A nanobody against ribosomal protein uL23

The surface this nanobody covered lay on two stretches of its target, one near each end of the chain, where hydrophobic side chains mingled with charged ones. The target was the large ribosomal subunit protein uL23 from a Candidatus Saccharibacteria bacterium. All structures and binding effects described here were computed, not measured.

Target sequence: MTPITLKPVITEKSMTMAAKGVYMFDVNPRANKPLIATAVKDQFKVDATQVRILIIKGKVKKFKGVEGQRKDKKRAYVTVKKGQKIAVFEINEEAK

Starting nanobody, numbered sequentially rather than by an antibody scheme: EVQLVESGGGLVQAGGSLRLSCVASGIDISKYAIAWYRQPPGNERDWVATILKRRVGYADSVKGRFTVSRDNAKNTLYLQMNSLEPEDTATYYCWDMDRDIWGQGTLVTVSS

Co-folded model of the target and the binder:
């Protein structure tokens, strides 16, 4: 079984969504909804009730007059079963 | 150019303490999510802790024993590890989550 990369996206926006049970990940390009649901179950021991996928187009940037394009990102929004949480998104303590 | 350099690893007896450092350059660590991960020998990398601005979170296995702190003047993230156990043995990495940049790692070995 080919492993599916689930890279947590940790931002103020993603934390707001996590509070509503929706978890944001960047995933490898070959990931699809069923594979993501399985990977979330395997890696985080939660049950996905909905998976939505969005392609984030890479931004074009210039460096010393040379254009470069960043790679596209495949982003998944995973809704989990009520009452379940993904620990890596539980960043609720105050930093010192 | 973003660089992360971990240090502070070593050999310590069970029950002991270590403090790891992650010195960043090319990024203001006070503005972005930076994580500590660890890779035990022969295993995959496991999440340890994440800091984003004024928020911090810990894996259940390290809660109460590990503390993340930040020195903005030195652009340095710290991981204070107390009550160390042999299962804490791993190479510890800091990770710029947004830019997907890892440090080289620092080895921590906890003997019984």
């Amino acid at each position: 079984m080919t492993p599916i990369t689930l890279k947590p996206v940790i931002t103020e926006k993603s934390m707001t969504m996590a509070a509503k049970g929706v978890y944001m990940f960047d995933v490898n390009p070959r990931a699809n909804k069923p594979l993501i649901a399985t990977a979330v179950k395997d890696q985080f021991k939660v049950d996905a009730t909905q998976v939505r996928i969005l392609i984030i187009k890479g931004k074009v940037k210039k460096f010393k007059g040379v254009e470069g394009q960043r790679k596209d990102k495949k982003r998944a929004y995973v809704t989990v079963k009520k009452g379940q949480k993904i620990a890596v998104f539980e960043i609720n303590e105050e930093a010192k | 150019e973003v660089q992360l350099v971990e240090s502070g690893g070593g050999l310590v007896q069970a029950g002991g303490s270590l403090r790891l450092s992650c010195v960043a350059s090319g990024i203001d660590i006070s503005k972005y999510a930076i994580a500590w991960y660890r890779q035990p020998p022969g295993n995959e990398r496991d999440w340890v802790a994440t800091i984003l601005k004024r928020r911090v979170g810990y894996a259940d296995s390290v809660k109460g024993r590990f503390t993340v702190s930040r020195d903005n003047a030195k652009n340095t993230l710290y991981l204070q590890m107390n009550s160390l156990e042999p299962e804490d043995t791993a190479t510890y990495y800091c990770w710029d989550m947004d830019r997907d940049i890892w440090g080289q790692g620092t080895l921590v070995t906890v003997s019984s």

In the starting model, the binder's CDR1 and CDR3 met the target around Lys7 and Ile10, and its framework Trp47 rested on target Ala87 and Val88. CDR2 reached target Ile10 to Glu12 and ran along Ile91 to Ala95. Each trial placed substitutions in the reference, meaning the best design so far, initially the starting nanobody.

In the first trial, Leu52→Pro/Arg54→Gly/Arg55→Asn/Tyr58→Leu sharply reduced predicted binding. These CDR2 substitutions removed a leucine lying against target Ile10 and Thr11, arginines salt-bridged to Glu94 and Glu12, and a tyrosine against Glu93. No reliable complex emerged, and no single substitution could be blamed.

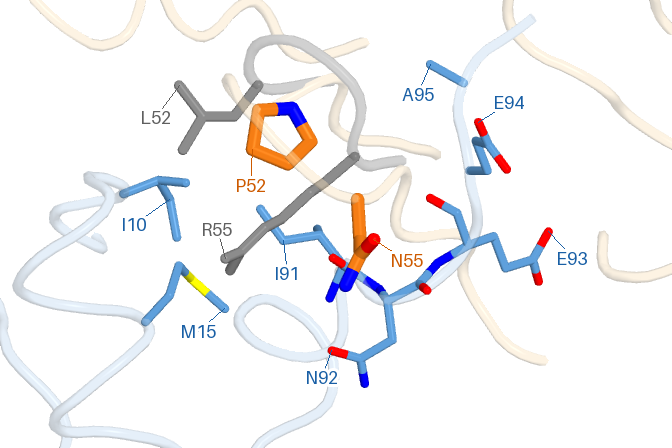
Leu52→Pro and Arg55→Asn laid onto the reference pose near target Ile10 and Ile91, with old side chains gray, new ones orange and target residues blue. Here and below, any dashes link polar atoms that lie close in one sampled model; the text goes by what most predictions agree on, which may be fewer bonds.

Lys53→Gln, also in CDR2, was predicted to be tolerated. Both side chains only grazed target Glu12 and Ala95, so the charge apparently contributed little here. Nearby, binder Arg55 gained contact with target Met15, while Arg54 lost its salt bridge. The reference stayed.

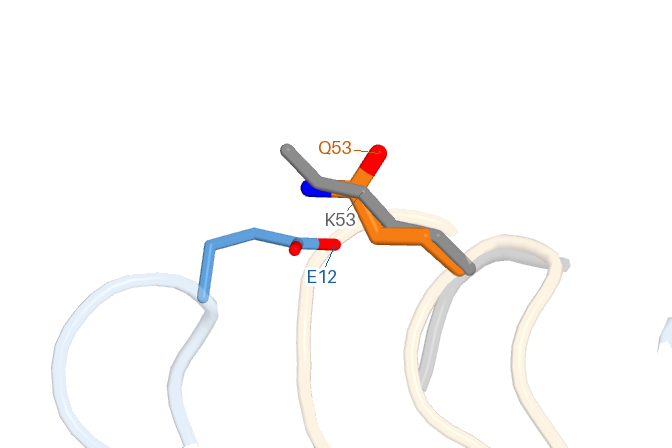
Lys53→Gln beside target Glu12.

Ala33→Leu, in CDR1, was expected to hurt badly. The alanine had sat against target Ile10, and with leucine the nanobody could not be placed with confidence. The space probably suited a methyl group and could not hold a bulky branched chain.

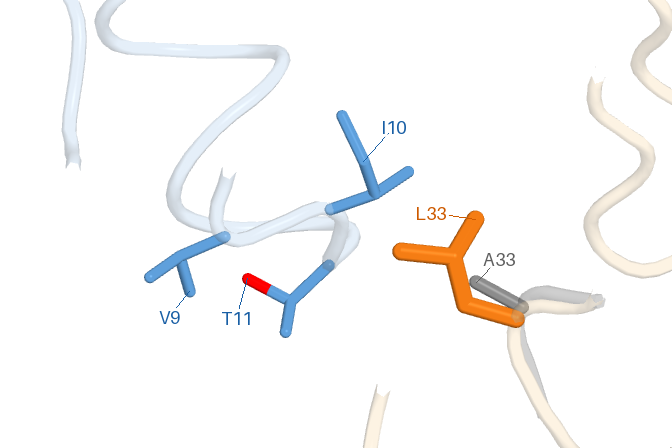
Ala33→Leu laid onto the reference pose, near target Val9, Ile10 and Thr11.

Leu52→Asn/Arg54→His/Val56→Lys/Trp95→Asp underperformed heavily in silico. Binder Val56 had formed backbone hydrogen bonds with target Asn92 and Glu93, and Trp95 in CDR3 had leaned on Lys7. The model found no convincing arrangement, perhaps because so much hydrophobic surface had turned polar at once.

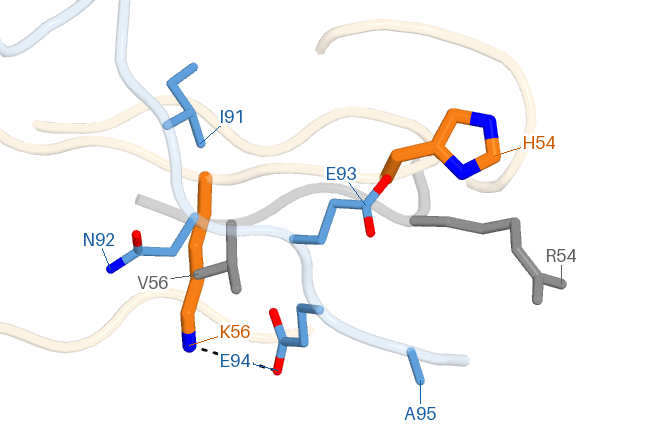
Val56→Lys and Arg54→His along target Ile91 to Ala95.

Asp100→Ser, in CDR3, was predicted to be very damaging. The aspartate had only brushed target Lys7, yet the variant gave no dependable pose. Lost attraction to the lysine or an altered loop shape was possible, but so faint a contact did not explain the result.

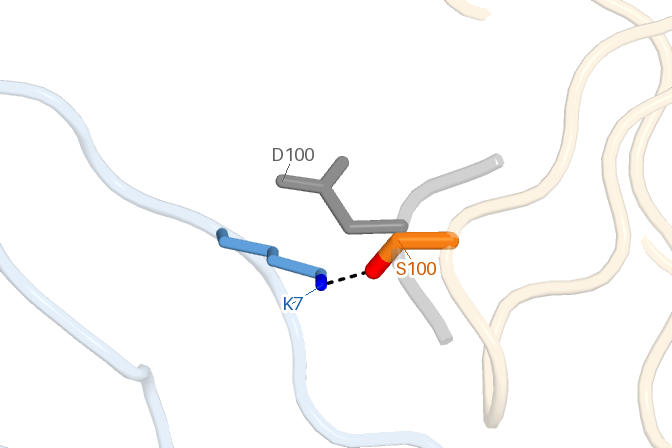
Asp100→Ser near target Lys7.

With Ala33→Gly/Leu52→Met/Arg54→Lys/Val56→Thr, predicted binding fell steeply. Each substitution was chemically modest, but together they disturbed the binder's hold on both target Ile10 and the stretch from Asn92 to Ala95. The pose became uncertain, and their separate effects remained unknown.

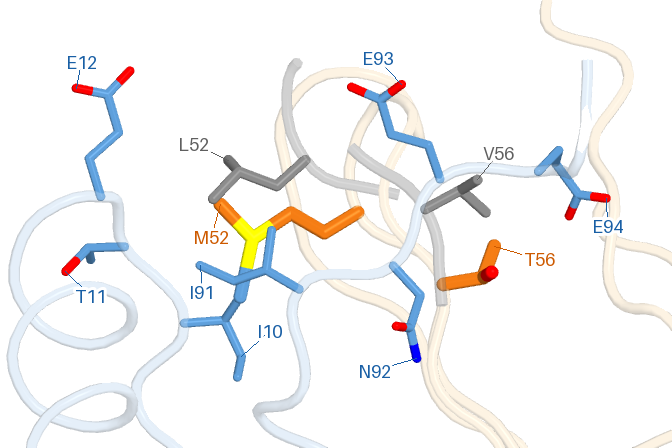
Val56→Thr and Leu52→Met near target Ile10 to Glu12 and Ile91 to Glu94.

Gly57→Ala, in CDR2, was expected to hurt severely. The glycine had lain just within reach of target Glu90 and Ile91, and adding a methyl group left no trustworthy complex. The position may have needed either the clearance or the backbone freedom that glycine offers.

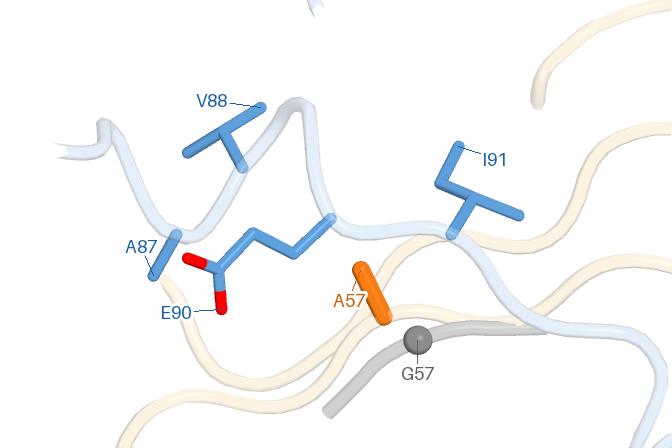
Gly57→Ala near target Val88, Glu90 and Ile91.

Lys53→Asn/Arg55→His left predicted binding about unchanged, and the reference stood. Asn53 stayed peripheral, while His55 gave up the salt bridge to target Glu12 and lay against Met15 and Ile91. Binder Arg54 lost its bridge to Glu94, and Val56 its contact with Ala95. Neither arginine bridge, it seemed, was essential.

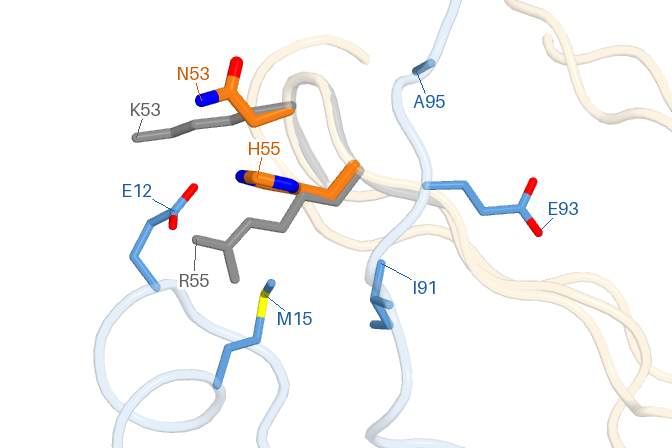
Arg55→His and Lys53→Asn near target Glu12, Met15 and Ile91.

Leu52→Ile/Lys53→Asn/Met97→Glu/Asp100→Glu greatly reduced predicted binding. In CDR3, Met97 had covered target Ile10 and hydrogen-bonded through its backbone to Lys7. A carboxylate beside that isoleucine was a plausible liability, though with several substitutions and no reliable pose the cause stayed open.

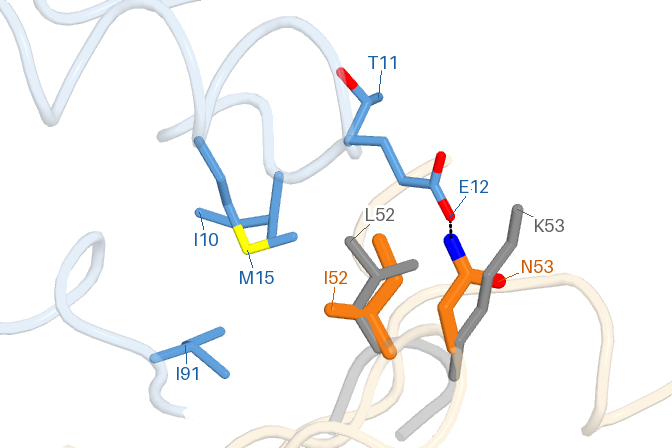
Leu52→Ile and Lys53→Asn near target Ile10, Glu12 and Met15.

Arg55→Ser was predicted to be neutral and was not kept. Serine still touched target Ile91, and binder Lys53 took over the salt bridge to Glu12, which Leu52 now also contacted. That handover may explain why the arginine was dispensable.

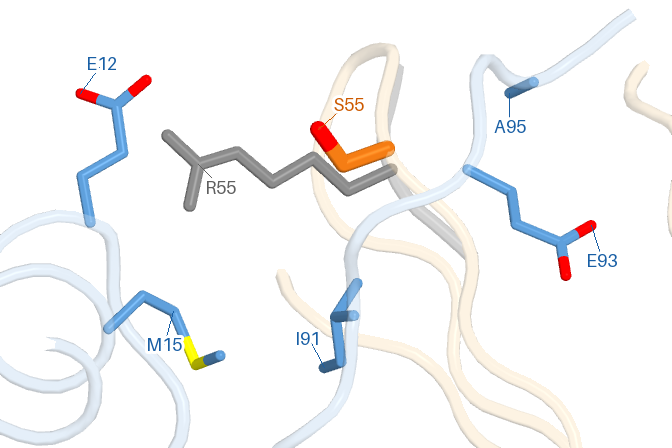
Arg55→Ser near target Glu12, Met15 and Ile91.

Leu52→Trp/Arg55→Leu improved predicted binding. Tryptophan kept the contacts with target Ile10 and Thr11 and extended to Glu12 and Met15, while Leu55 offered Ile91 a hydrophobic partner. Binder Lys53 bridged to Glu12, and Val56 lost its packing against Glu93. Broader nonpolar coverage was a likely reason, though neither substitution was tested alone. This design became the reference.

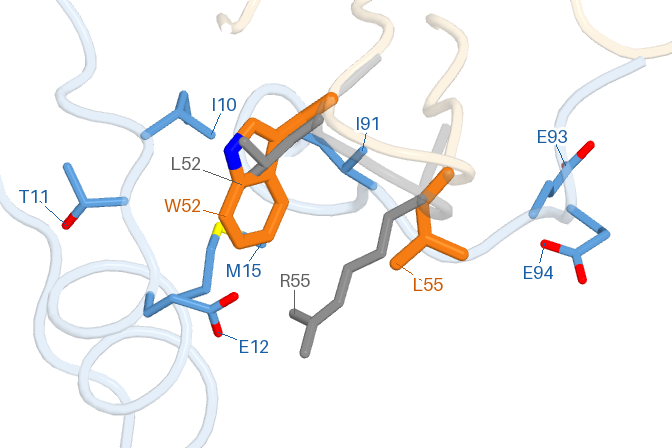
Leu52→Trp and Arg55→Leu near target Ile10, Glu12, Met15 and Ile91.

Trp52→His/Tyr58→Asp fell far short of that reference in silico. A smaller, more polar ring replaced the one spanning target Ile10 to Met15, and a negative charge replaced the tyrosine beside Glu93. Either could have contributed to the loss of a credible pose.

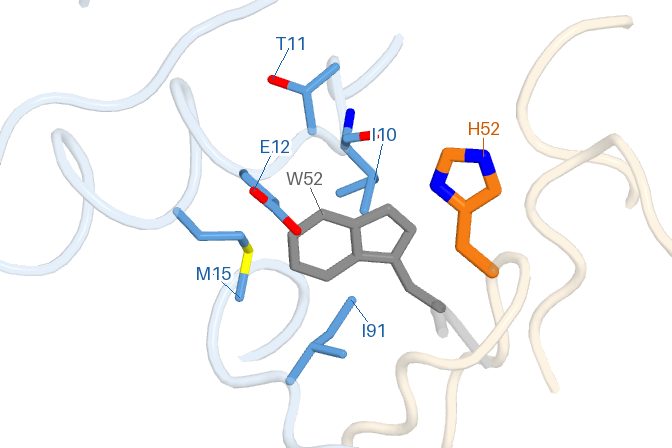
Trp52→His near target Ile10, Thr11, Glu12 and Met15.

Ile51→Trp/Arg54→Trp/Leu55→Val/Tyr58→His was expected to hurt. Binder Trp51 settled against target Ala95, Trp54 kept the backbone hydrogen bond to it, Val55 touched Ile91 through Glu93, and His58 hydrogen-bonded to Glu93. Further contacts appeared elsewhere, so the interface offered no clear explanation for the decline.

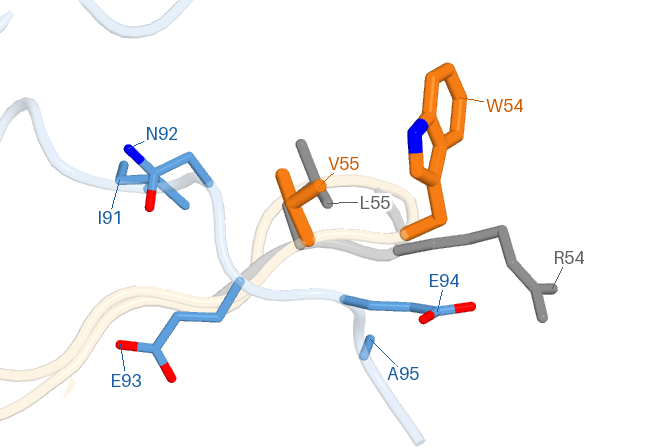
Leu55→Val and Arg54→Trp along target Ile91 to Ala95.

Arg54→Ser made no real difference to predicted binding, and the reference was retained. The arginine no longer had its salt bridge in this background. What remained was a backbone hydrogen bond with target Ala95, which serine made too.

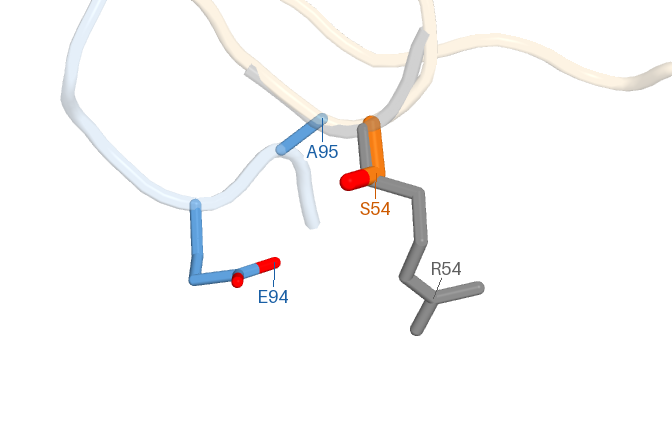
Arg54→Ser beside target Glu94 and Ala95.

Thr50→Ser, in CDR2, was predicted to be highly damaging. Serine still touched target Ile91, and binder Val56 regained contact with Glu93, so the contacts did not account for the loss. Threonine's extra methyl group may have tightened the fit or steadied the loop.

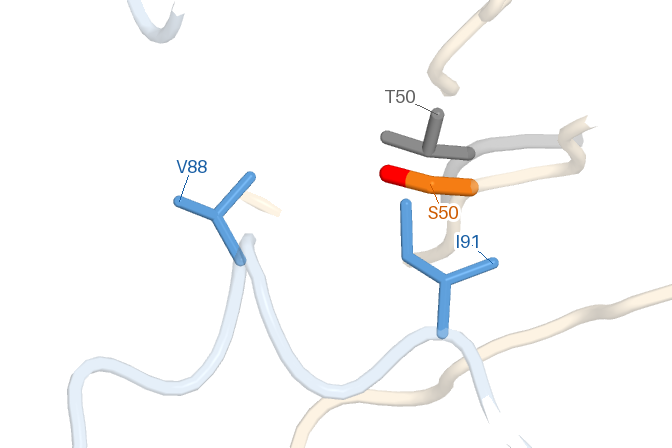
Thr50→Ser near target Val88 and Ile91.

Ile34→Met/Arg54→Ser/Tyr58→Gly/Arg99→Asn outperformed the reference in silico and replaced it. Ser54 added a hydrogen bond to target Glu94 while keeping the backbone bond to Ala95. Gly58 gave up the tyrosine's contact with Glu93 and only skimmed Glu90, while Val56 now lay against Glu93. Positions 34 in CDR1 and 99 in CDR3 had no steady target contact before or after. Since Arg54→Ser alone had been neutral, the gain presumably involved the other substitutions, singly or in combination.

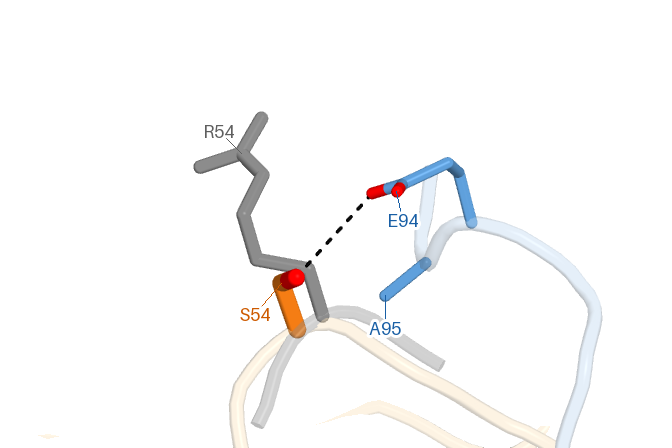
Arg54→Ser beside target Glu94 and Ala95.

For Leu55→Trp/Val56→Ser, predicted binding was much reduced. Trp55 reached target Met15 and Ile91 through Glu93, but Ser56 kept only the backbone bond to Asn92, losing valine's contacts with Glu93 and Ala95. Binder Ser54 shifted its bonds from Glu94 and Ala95 to Glu93 and Glu94, and Met97 lost its bond to Lys7. The pair appeared to have pulled CDR2 out of alignment with the target strand.

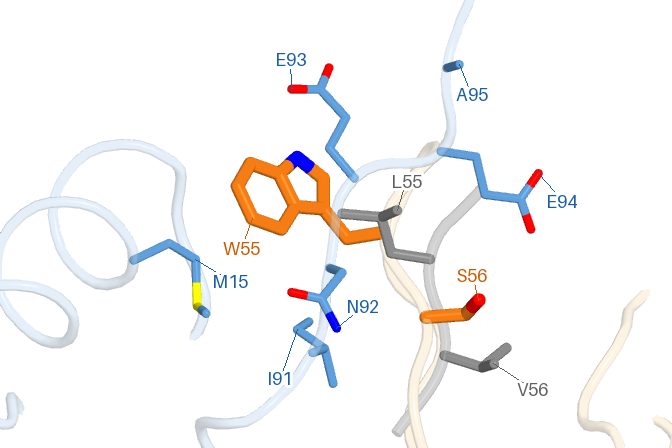
Leu55→Trp and Val56→Ser near target Met15 and Ile91 to Ala95.

Asp98→Asn, in CDR3, was predicted to be advantageous and was kept. The aspartate had made only glancing contact with target Lys7 and Ile10, whereas asparagine hydrogen-bonded to the backbone of Ile10. An amide can donate such a bond and a carboxylate cannot, which probably mattered. Binder Asp100 also gained a salt bridge to Lys7, while Met97 lost its backbone bond to that lysine.

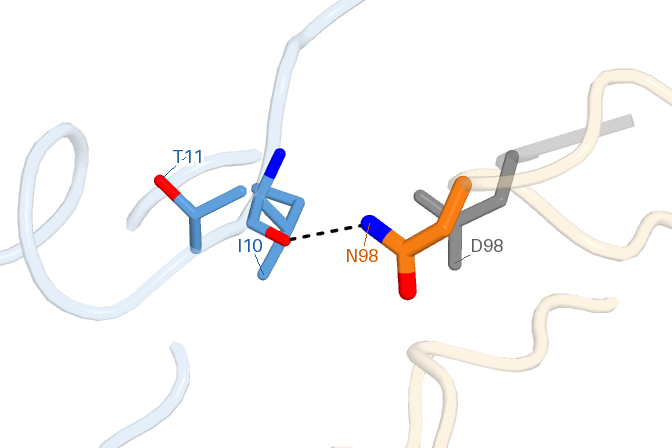
Asp98→Asn beside target Ile10 and Thr11.

That design was the best overall, carrying Ile34→Met/Leu52→Trp/Arg54→Ser/Arg55→Leu/Tyr58→Gly/Asp98→Asn/Arg99→Asn. Its modelled interface was confident, and it far outperformed the starting nanobody in silico.

Final sequence: EVQLVESGGGLVQAGGSLRLSCVASGIDISKYAMAWYRQPPGNERDWVATIWKSLVGGADSVKGRFTVSRDNAKNTLYLQMNSLEPEDTATYYCWDMNNDIWGQGTLVTVSS

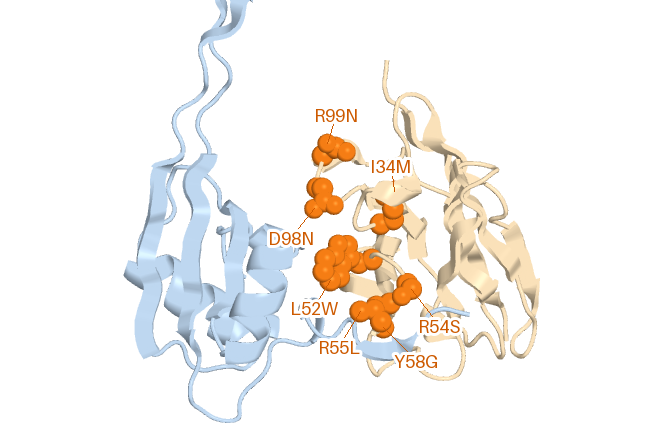
The whole final complex, with the target pale blue, the binder pale orange and side chains that differ from the start as orange spheres.

The predictions favored a binder that enclosed target Ile10 with a small Ala33, a nonpolar Met97 and a broad aromatic Trp52 reaching on to Met15, while Asn98 bonded to the target backbone. Target Lys7 was held by binder Trp95 and an acidic Asp100, and Glu12 by Lys53. On the other stretch, binder Trp47 covered Ala87 and Val88, Thr50 and a hydrophobic Leu55 met Ile91, and Ser54 and Val56 paired backbone to backbone with the segment from Asn92 to Ala95.

The arginines at binder positions 54 and 55 were predicted to be replaceable, despite the nearby target glutamates. The clearest things to avoid were leucine at 33, alanine at 57 and serine at 50 or 100, each very damaging to predicted binding by itself. Every variant that replaced Val56 also fared badly, though always alongside other substitutions. Overall, the models favored close nonpolar fit and well-aligned backbone hydrogen bonds, and extra contacts alone did not ensure a better design.